The target was the sulfurtransferase TusD from Sodalis glossinidius.

Target sequence: MSLDYCLMVTGPAYGNQRASSALQFARALLECGHRLGTVFFYQDGVHNANRLSAPAGDEVDLVRAWHELAQQHQVALHVCAAAALRRGVTDALQASLLKRSGENLQPGFELSGLGSLVQAALGCDRFIQF

Starting minibinder: GEYDLSDPEERAEYAKIFLRMYEEAEEELKELNSDPYYSYMNVIERKTGKSVMMPIPFKPGDPDDPDGNKGLTEAEYKRGLKEAIAEILRAQ

Modelled complex:
């Protein structure tokens, strides 16, 4: 008995527990034999995709942990493009188009729009908002 | 659950309802997650649009709880997450 899940993360990688709770829930979900198609990062959640983040030595590298989850389980990691660009998170294409000096989107993440969020939510059995 | 996801107009109608529910739930989540002893998530069933604010166990090593009042080990925390997942399945 397996369900298709989609998660939404709106909390940053550091400063509160929202994103860390989402990651740990995603791991537990997959261990229980459920499916996780998409994690969508919205608003301040886009900071989970910033590969330039430098956690303290005793903190989990959450940005890398998301990438590893996606590689191991083929989870799509979608980042709201508008929210990301407003907060200084970008891929190479958008950085070039906007004439910024570089890109910082972590491998495994993809900039997308709110339309992708709606499609992912409509395609799952459970949508979980953190 | 009578939405036909192959019909573009029904998809659009569901999307409007879903986004409104998301915006309303975010306001409540911000309130609930200001509590130093609990974390919450909003669980939404796609077919019905039903939503439930579900508590999850407090994570070990939380900087907002330096005294560790809950005392959960990593194993206890993980078990609590799996119990929440089982509860979501039973609500089906």
């Amino acid at each position: 008995m397996s369900l298709d899940y989609c998660l939404m993360v709106t909390g940053p990688a550091y400063g509160n527990q929202r994103a860390s709770s989402a990651l740990q829930f995603a791991r537990a979900l997959l261990e229980c034999g459920h499916r996780l198609g998409t994690v969508f990062f919205y608003q301040d959640g886009v900071h989970n995709a910033n590969r330039l983040s430098a956690p303290a030595g005793d903190e989990v590298d959450l940005v890398r942990a998301w990438h590893e989850l996606a590689q191991q389980h083929q989870v799509a990691l979608h980042v709201c493009a508008a929210a990301a660009l407003r907060r200084g998170v970008t891929d190479a294409l958008q950085a070039s188009l906007l004439k910024r000096s570089g890109e910082n989107l972590q491998p495994g993440f993809e900039l997308s729009g709110l339309g992708s969020l709606v499609q992912a939510a409509l395609g799952c059995d459970r949508f979980i908002q953190f | 659950g009578e939405y036909d996801l192959s019909d573009p107009e029904e998809r659009a109608e569901y999307a409007k309802i879903f986004l409104r529910m998301y915006e309303e739930a975010e306001e409540e989540l911000k309130e609930l997650n200001s509590d130093p002893y609990y974390s919450y998530m909003n669980v939404i069933e796609r077919k019905t649009g039903k939503s439930v604010m579900m508590p999850i166990p407090f994570k070990p090593g939380d900087p907002d709880d330096p005294d560790g009042n809950k005392g959960l080990t990593e194993a206890e925390y993980k078990r609590g997450l799996k119990e929440a997942i089982a509860e979501i399945l039973r609500a089906q």

All structures and binding outcomes described here were computed, not measured.

## Design 1

K59Y was predicted to leave binding about the same. The binder's loop lysine only grazed target Q17 and S20, and tyrosine merely brushed Q17, so the ring found little to rest on. The starting sequence was kept.

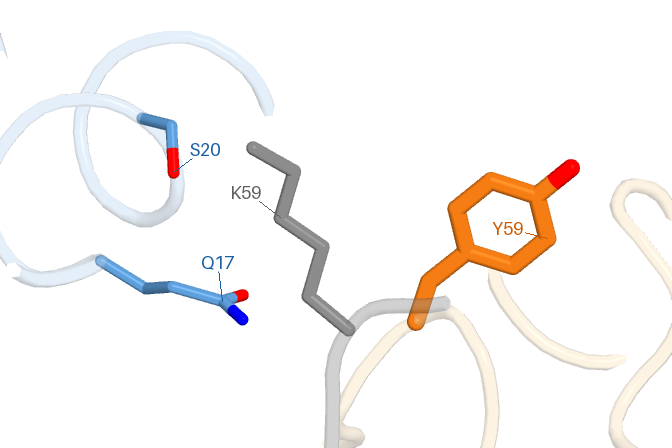
K59Y near target Q17 and S20, with the old side chain in gray, the new one in orange and target residues in blue. The close-ups each come from a single predicted structure, whose polar contacts are dashed; the text counts only contacts that most of the models share.

## Design 2

K59Q+L81M made no appreciable difference to predicted binding and was set aside. Glutamine hydrogen-bonded to target Q17, S20 and S21, while methionine, in the binder's second helix, kept target Q24 and F25 but traded A28 for S21. Contacts lost elsewhere may have offset the new bonds.

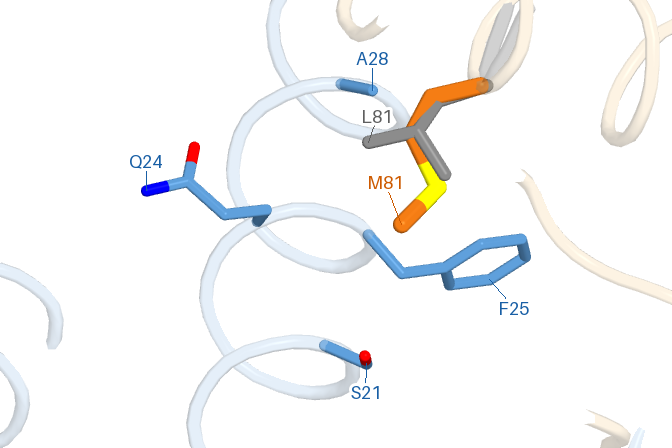
L81M beside target S21, Q24, F25 and A28.

## Design 3

With E45Y+D62Q+I85L, predicted stability hardly moved, and the start remained the best design so far. Tyrosine still lay against target R126 but lacked the glutamate's salt bridge. Glutamine gave up a hydrogen bond to target Q17, and leucine stayed on the hydrophobic patch around target F25 and L29. The salt bridge seemed dispensable, at least in this combination.

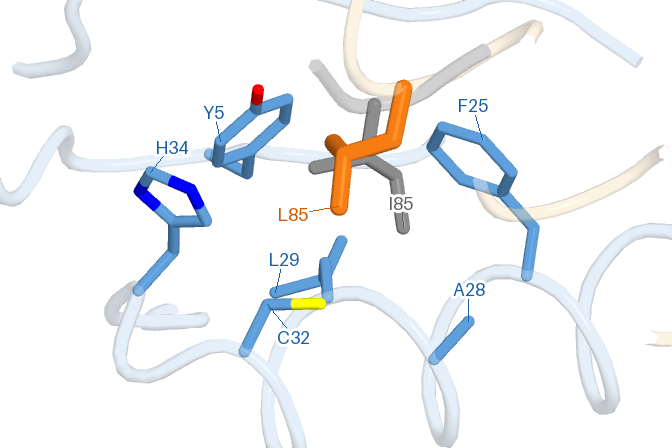
I85L among target F25, A28, L29, C32 and H34.

## Design 4

L19W+L29W was predicted to destabilize the complex severely and was dropped. Both tryptophans, in the binder's first helix, added contacts: W19 with target L114, L117 and V118, and W29 with target R18 and F130. However, binder E26 lost its hydrogen bond to target T10 and its salt bridge to target R18. The bulky rings may have crowded out this polar pairing.

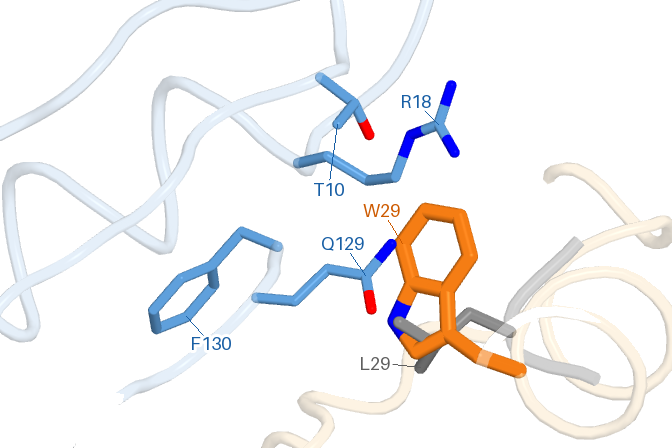
L29W with target T10, R18, Q129 and F130.

## Design 5

N33A+Y77M+I88Q was predicted to impair binding greatly and was not kept. Binder N33 had only skimmed target R18, but Y77 had rested on target Q24, and I88 on target Y5, F25 and R126. The variant could not be placed reliably, so its contacts offered no explanation. A polar glutamine facing two aromatic rings was one plausible cost.

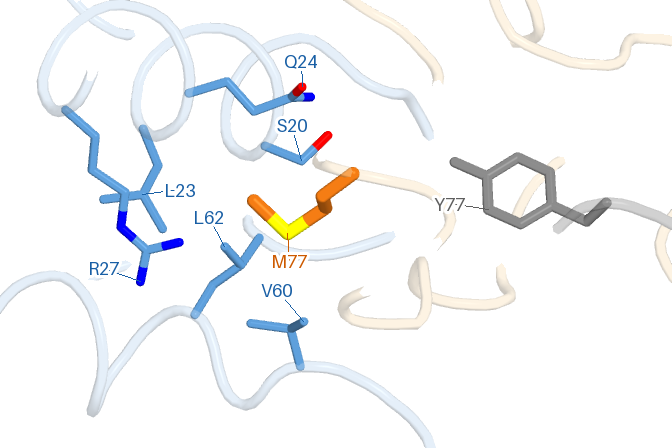
Y77M near target L23, Q24 and R27, with the old binder overlaid on the new pose.

## Design 6

Y22V was predicted to stabilize the complex slightly, making this the best design so far. In the binder's first helix, valine preserved the contacts with target M8 and Q129, including a backbone hydrogen bond to the latter, and exchanged target T10 and Y42 for F127. Binder E26 also settled against target T10. A compact hydrophobic side chain perhaps fitted more easily against the target's strands.

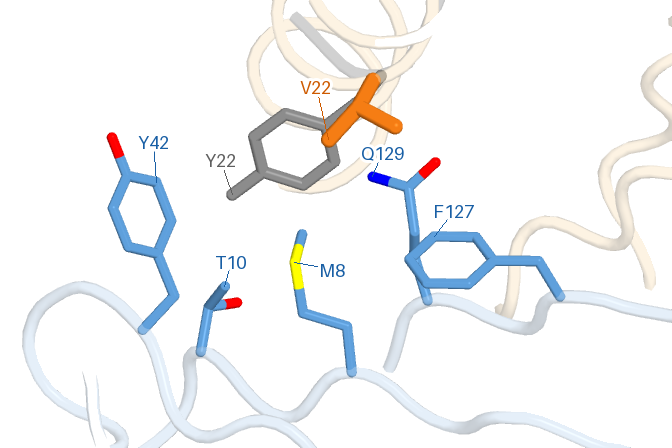
Y22V amid target M8, T10, Y42, F127 and Q129.

## Design 7

Added on top of Y22V, R11L+K82E was predicted to impair binding and was discarded. Binder position 11 barely reached target L122 either way. Binder K82 had formed a salt bridge with target E31 and touched C32, whereas glutamate held no lasting contact, possibly because the two acids repelled each other.

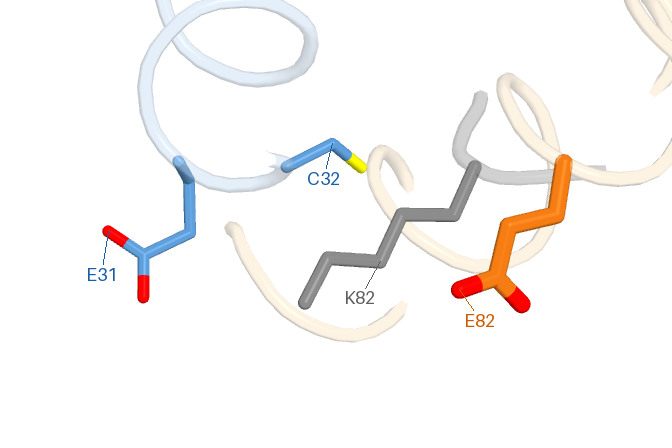
K82E with target E31 and C32.

## Design 8

Predicted binding was essentially unchanged by A25N+E26Y+L89W, so only Y22V was carried on. Asparagine gained a hydrogen bond to target Q129 as binder N42 lost its side-chain bond there. Tyrosine leaned on target T10 and Q43 without the glutamate's hydrogen bond, and tryptophan added target M1 to L3 and H34. Gains and losses apparently balanced.

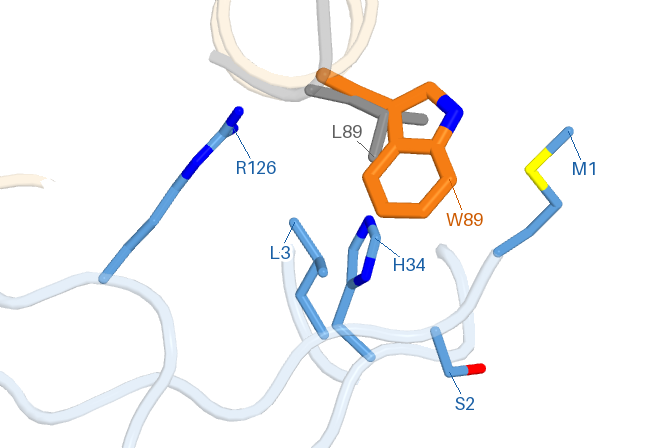
L89W beside target M1, L3 and H34.

## Design 9

E26D was predicted neither to stabilize nor to destabilize the complex, and glutamate stayed. The shorter acid kept the hydrogen bond to target T10 and made a salt bridge with target R18, suggesting that either length could serve this polar spot.

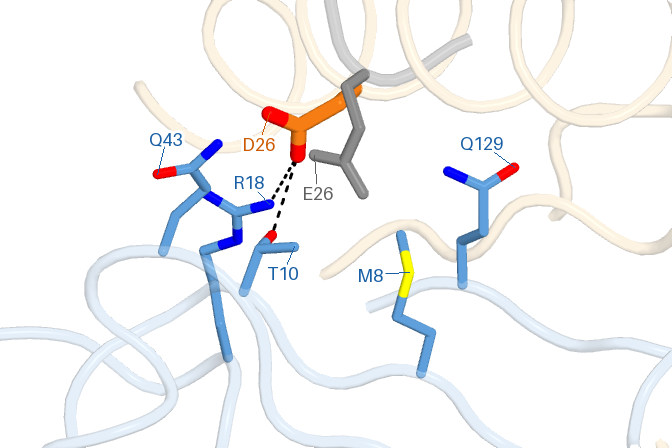
E26D with target T10, R18, Q43 and Q129.

## Design 10

The single swap E45K was predicted to destabilize the complex drastically and was rejected. Glutamate, on the binder's first strand, had paired with target R126, while the lysine variant gave no trustworthy arrangement. Since tyrosine had been tolerated here in design 3, placing a positive charge beside arginine was a likelier cause than simply losing the salt bridge.

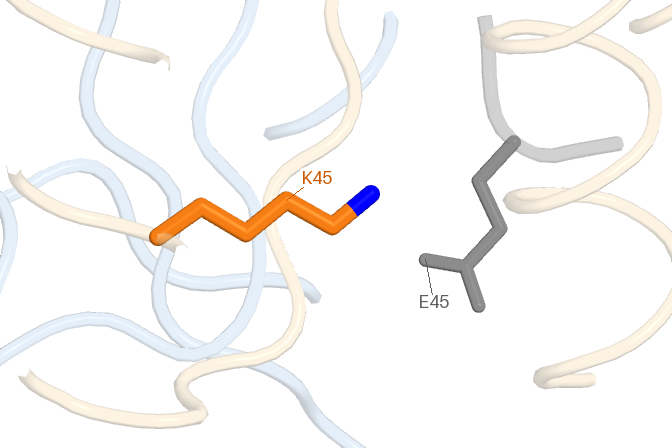
E45K, with the old binder superimposed on the new pose.

## Design 11

E45A+I56E+L89W was predicted to impair binding severely and went no further. The binder's placement became too uncertain to read contacts from. L89W had been tolerated in design 8, so suspicion fell on stripping the side chain that met target R126, or on putting a charge where binder I56 had touched target F130. Neither swap was tested alone.

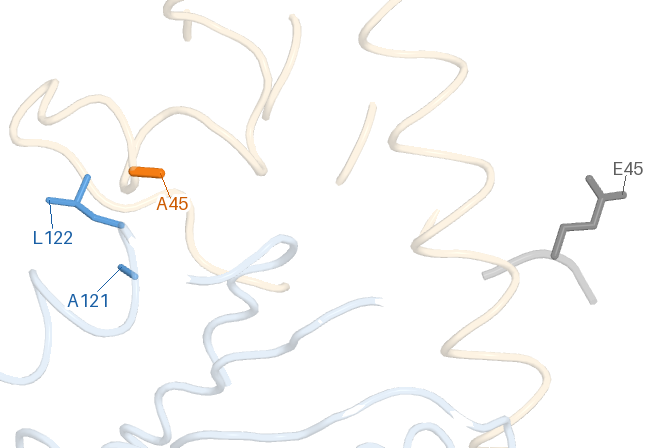
E45A near target A121 and L122, with the old binder laid over the new pose.

## Design 12

N42H+K78Y+I85M was predicted to destabilize the complex and was left behind. Histidine retained the hydrogen bonds to target Q129, and tyrosine replaced a salt bridge to target E31 with a hydrogen bond. Methionine covered the same hydrophobic patch as isoleucine. These modest changes did not clearly explain the decline.

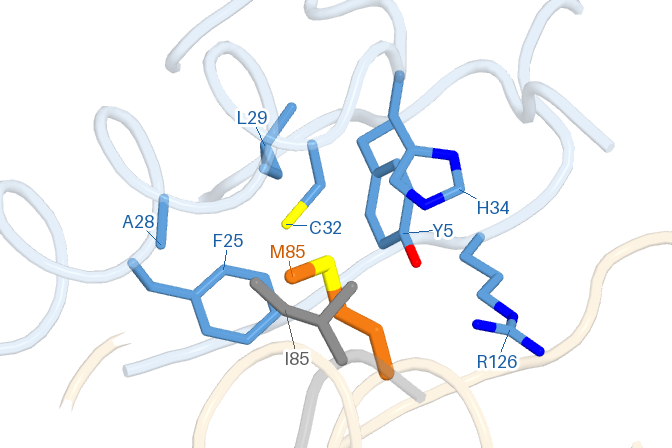
I85M among target F25, A28, L29, C32 and R126.

## Design 13

For R11D+M41N+K82Y, the prediction was greatly impaired binding, and the swaps were abandoned. No dependable model of the complex emerged. Binder M41 had nestled among target F25, I128 and F130, a greasy site probably ill suited to asparagine. Losing the lysine's salt bridge to target E31, or placing an acid near target L122, could also have contributed.

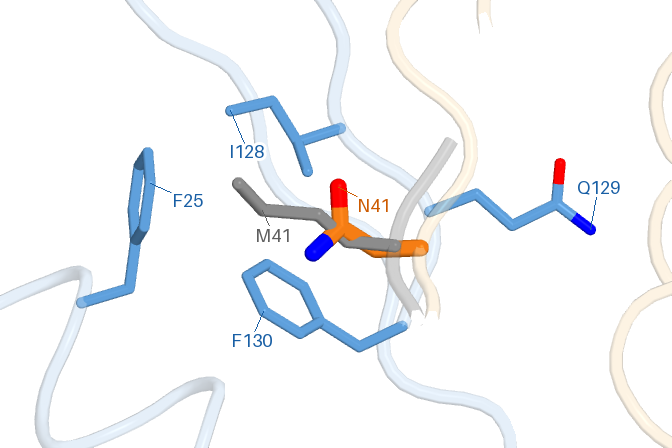
M41N with target F25, I128, Q129 and F130.

## Design 14

S39A+K78A left predicted stability about level, and the Y22V variant remained the best design so far. Binder position 39 only brushed target Q17 before and after. Alanine at 78 removed the salt bridge to target E31, which suggested that this pair contributed little.

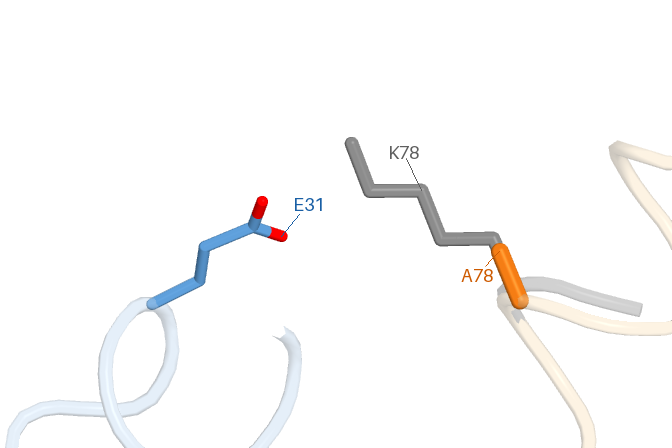
K78A with target E31.

## Design 15

N33E+F58K+A91L was predicted to improve binding and became the best design so far. Where asparagine had scarcely reached target R18, the longer, charged glutamate lay against it and formed a salt bridge. Lysine kept the phenylalanine's contact with target Q17, and binder L91 made a backbone hydrogen bond to target R126. The new charge pair was an attractive explanation, though the swaps were not separated.

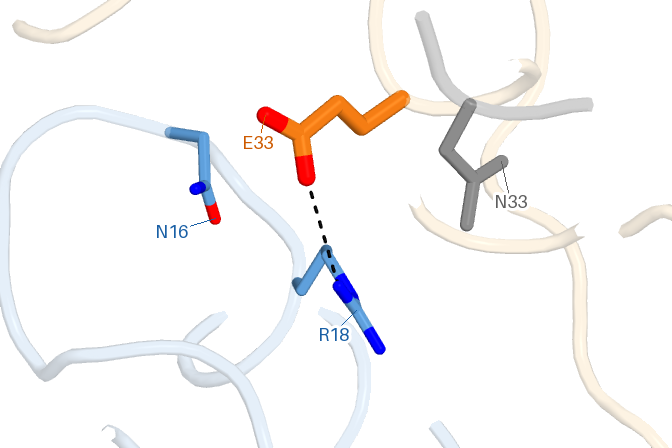
N33E beside target N16 and R18.

## Design 16

Built on design 15, R46I+D65N was predicted to stabilize the complex further and was kept. Isoleucine gave up the arginine's salt bridge to target D125 and its hydrogen bond to target C124. It preserved the backbone pairing with D125 and extended its packing to target A121 and F127. In a binder loop, N65 hydrogen-bonded to target Q17, which aspartate had only grazed. The hydrophobic fit, the new bond or both may have helped.

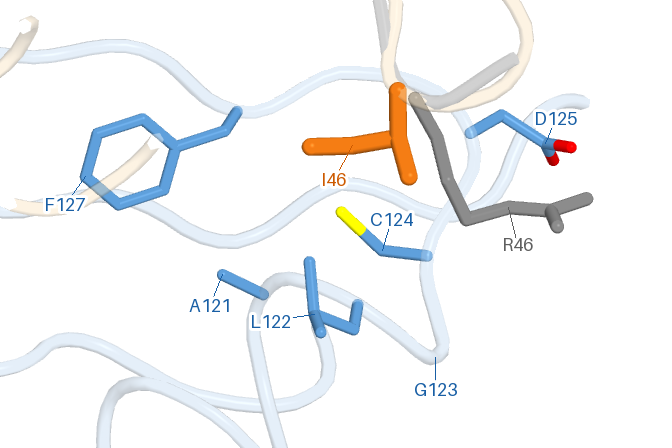
R46I among target A121, L122, C124, D125 and F127.

## The resulting binder

Design 16 was the best overall. It carried Y22V+N33E+R46I+F58K+D65N+A91L, which together were predicted to improve binding greatly over the start.

Final sequence: GEYDLSDPEERAEYAKIFLRMVEEAEEELKELESDPYYSYMNVIEIKTGKSVMMPIPKKPGDPDNPDGNKGLTEAEYKRGLKEAIAEILRLQ

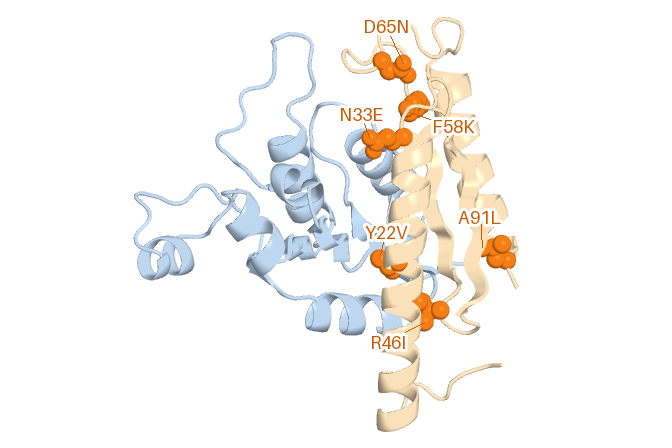
The whole final complex, with the target in pale blue, the binder in pale orange and side chains that differ from the start as orange spheres.

The predictions favored a binder whose backbone at positions 42, 44 and 46 paired with target Q129, F127 and D125, flanked by hydrophobic side chains. Binder F18, V22 and I46 covered the region of target M8, A121 and F127, with compact branched residues doing well at 22 and 46. Binder M41, L81, I85 and I88 covered the patch around target F25 and A28. Among polar contacts, the best design placed acids at 26 and 33 against target R18, an acid at 45 against target R126, and hydrogen-bonding loop residues around target Q17.

The clearest thing to avoid was a positive charge at binder position 45. Less certainly, because the swaps came in groups, the predictions disfavored paired tryptophans at 19 and 29, an acid at 82 facing target E31, and polar side chains at the hydrophobic binder positions 41, 56 and 88.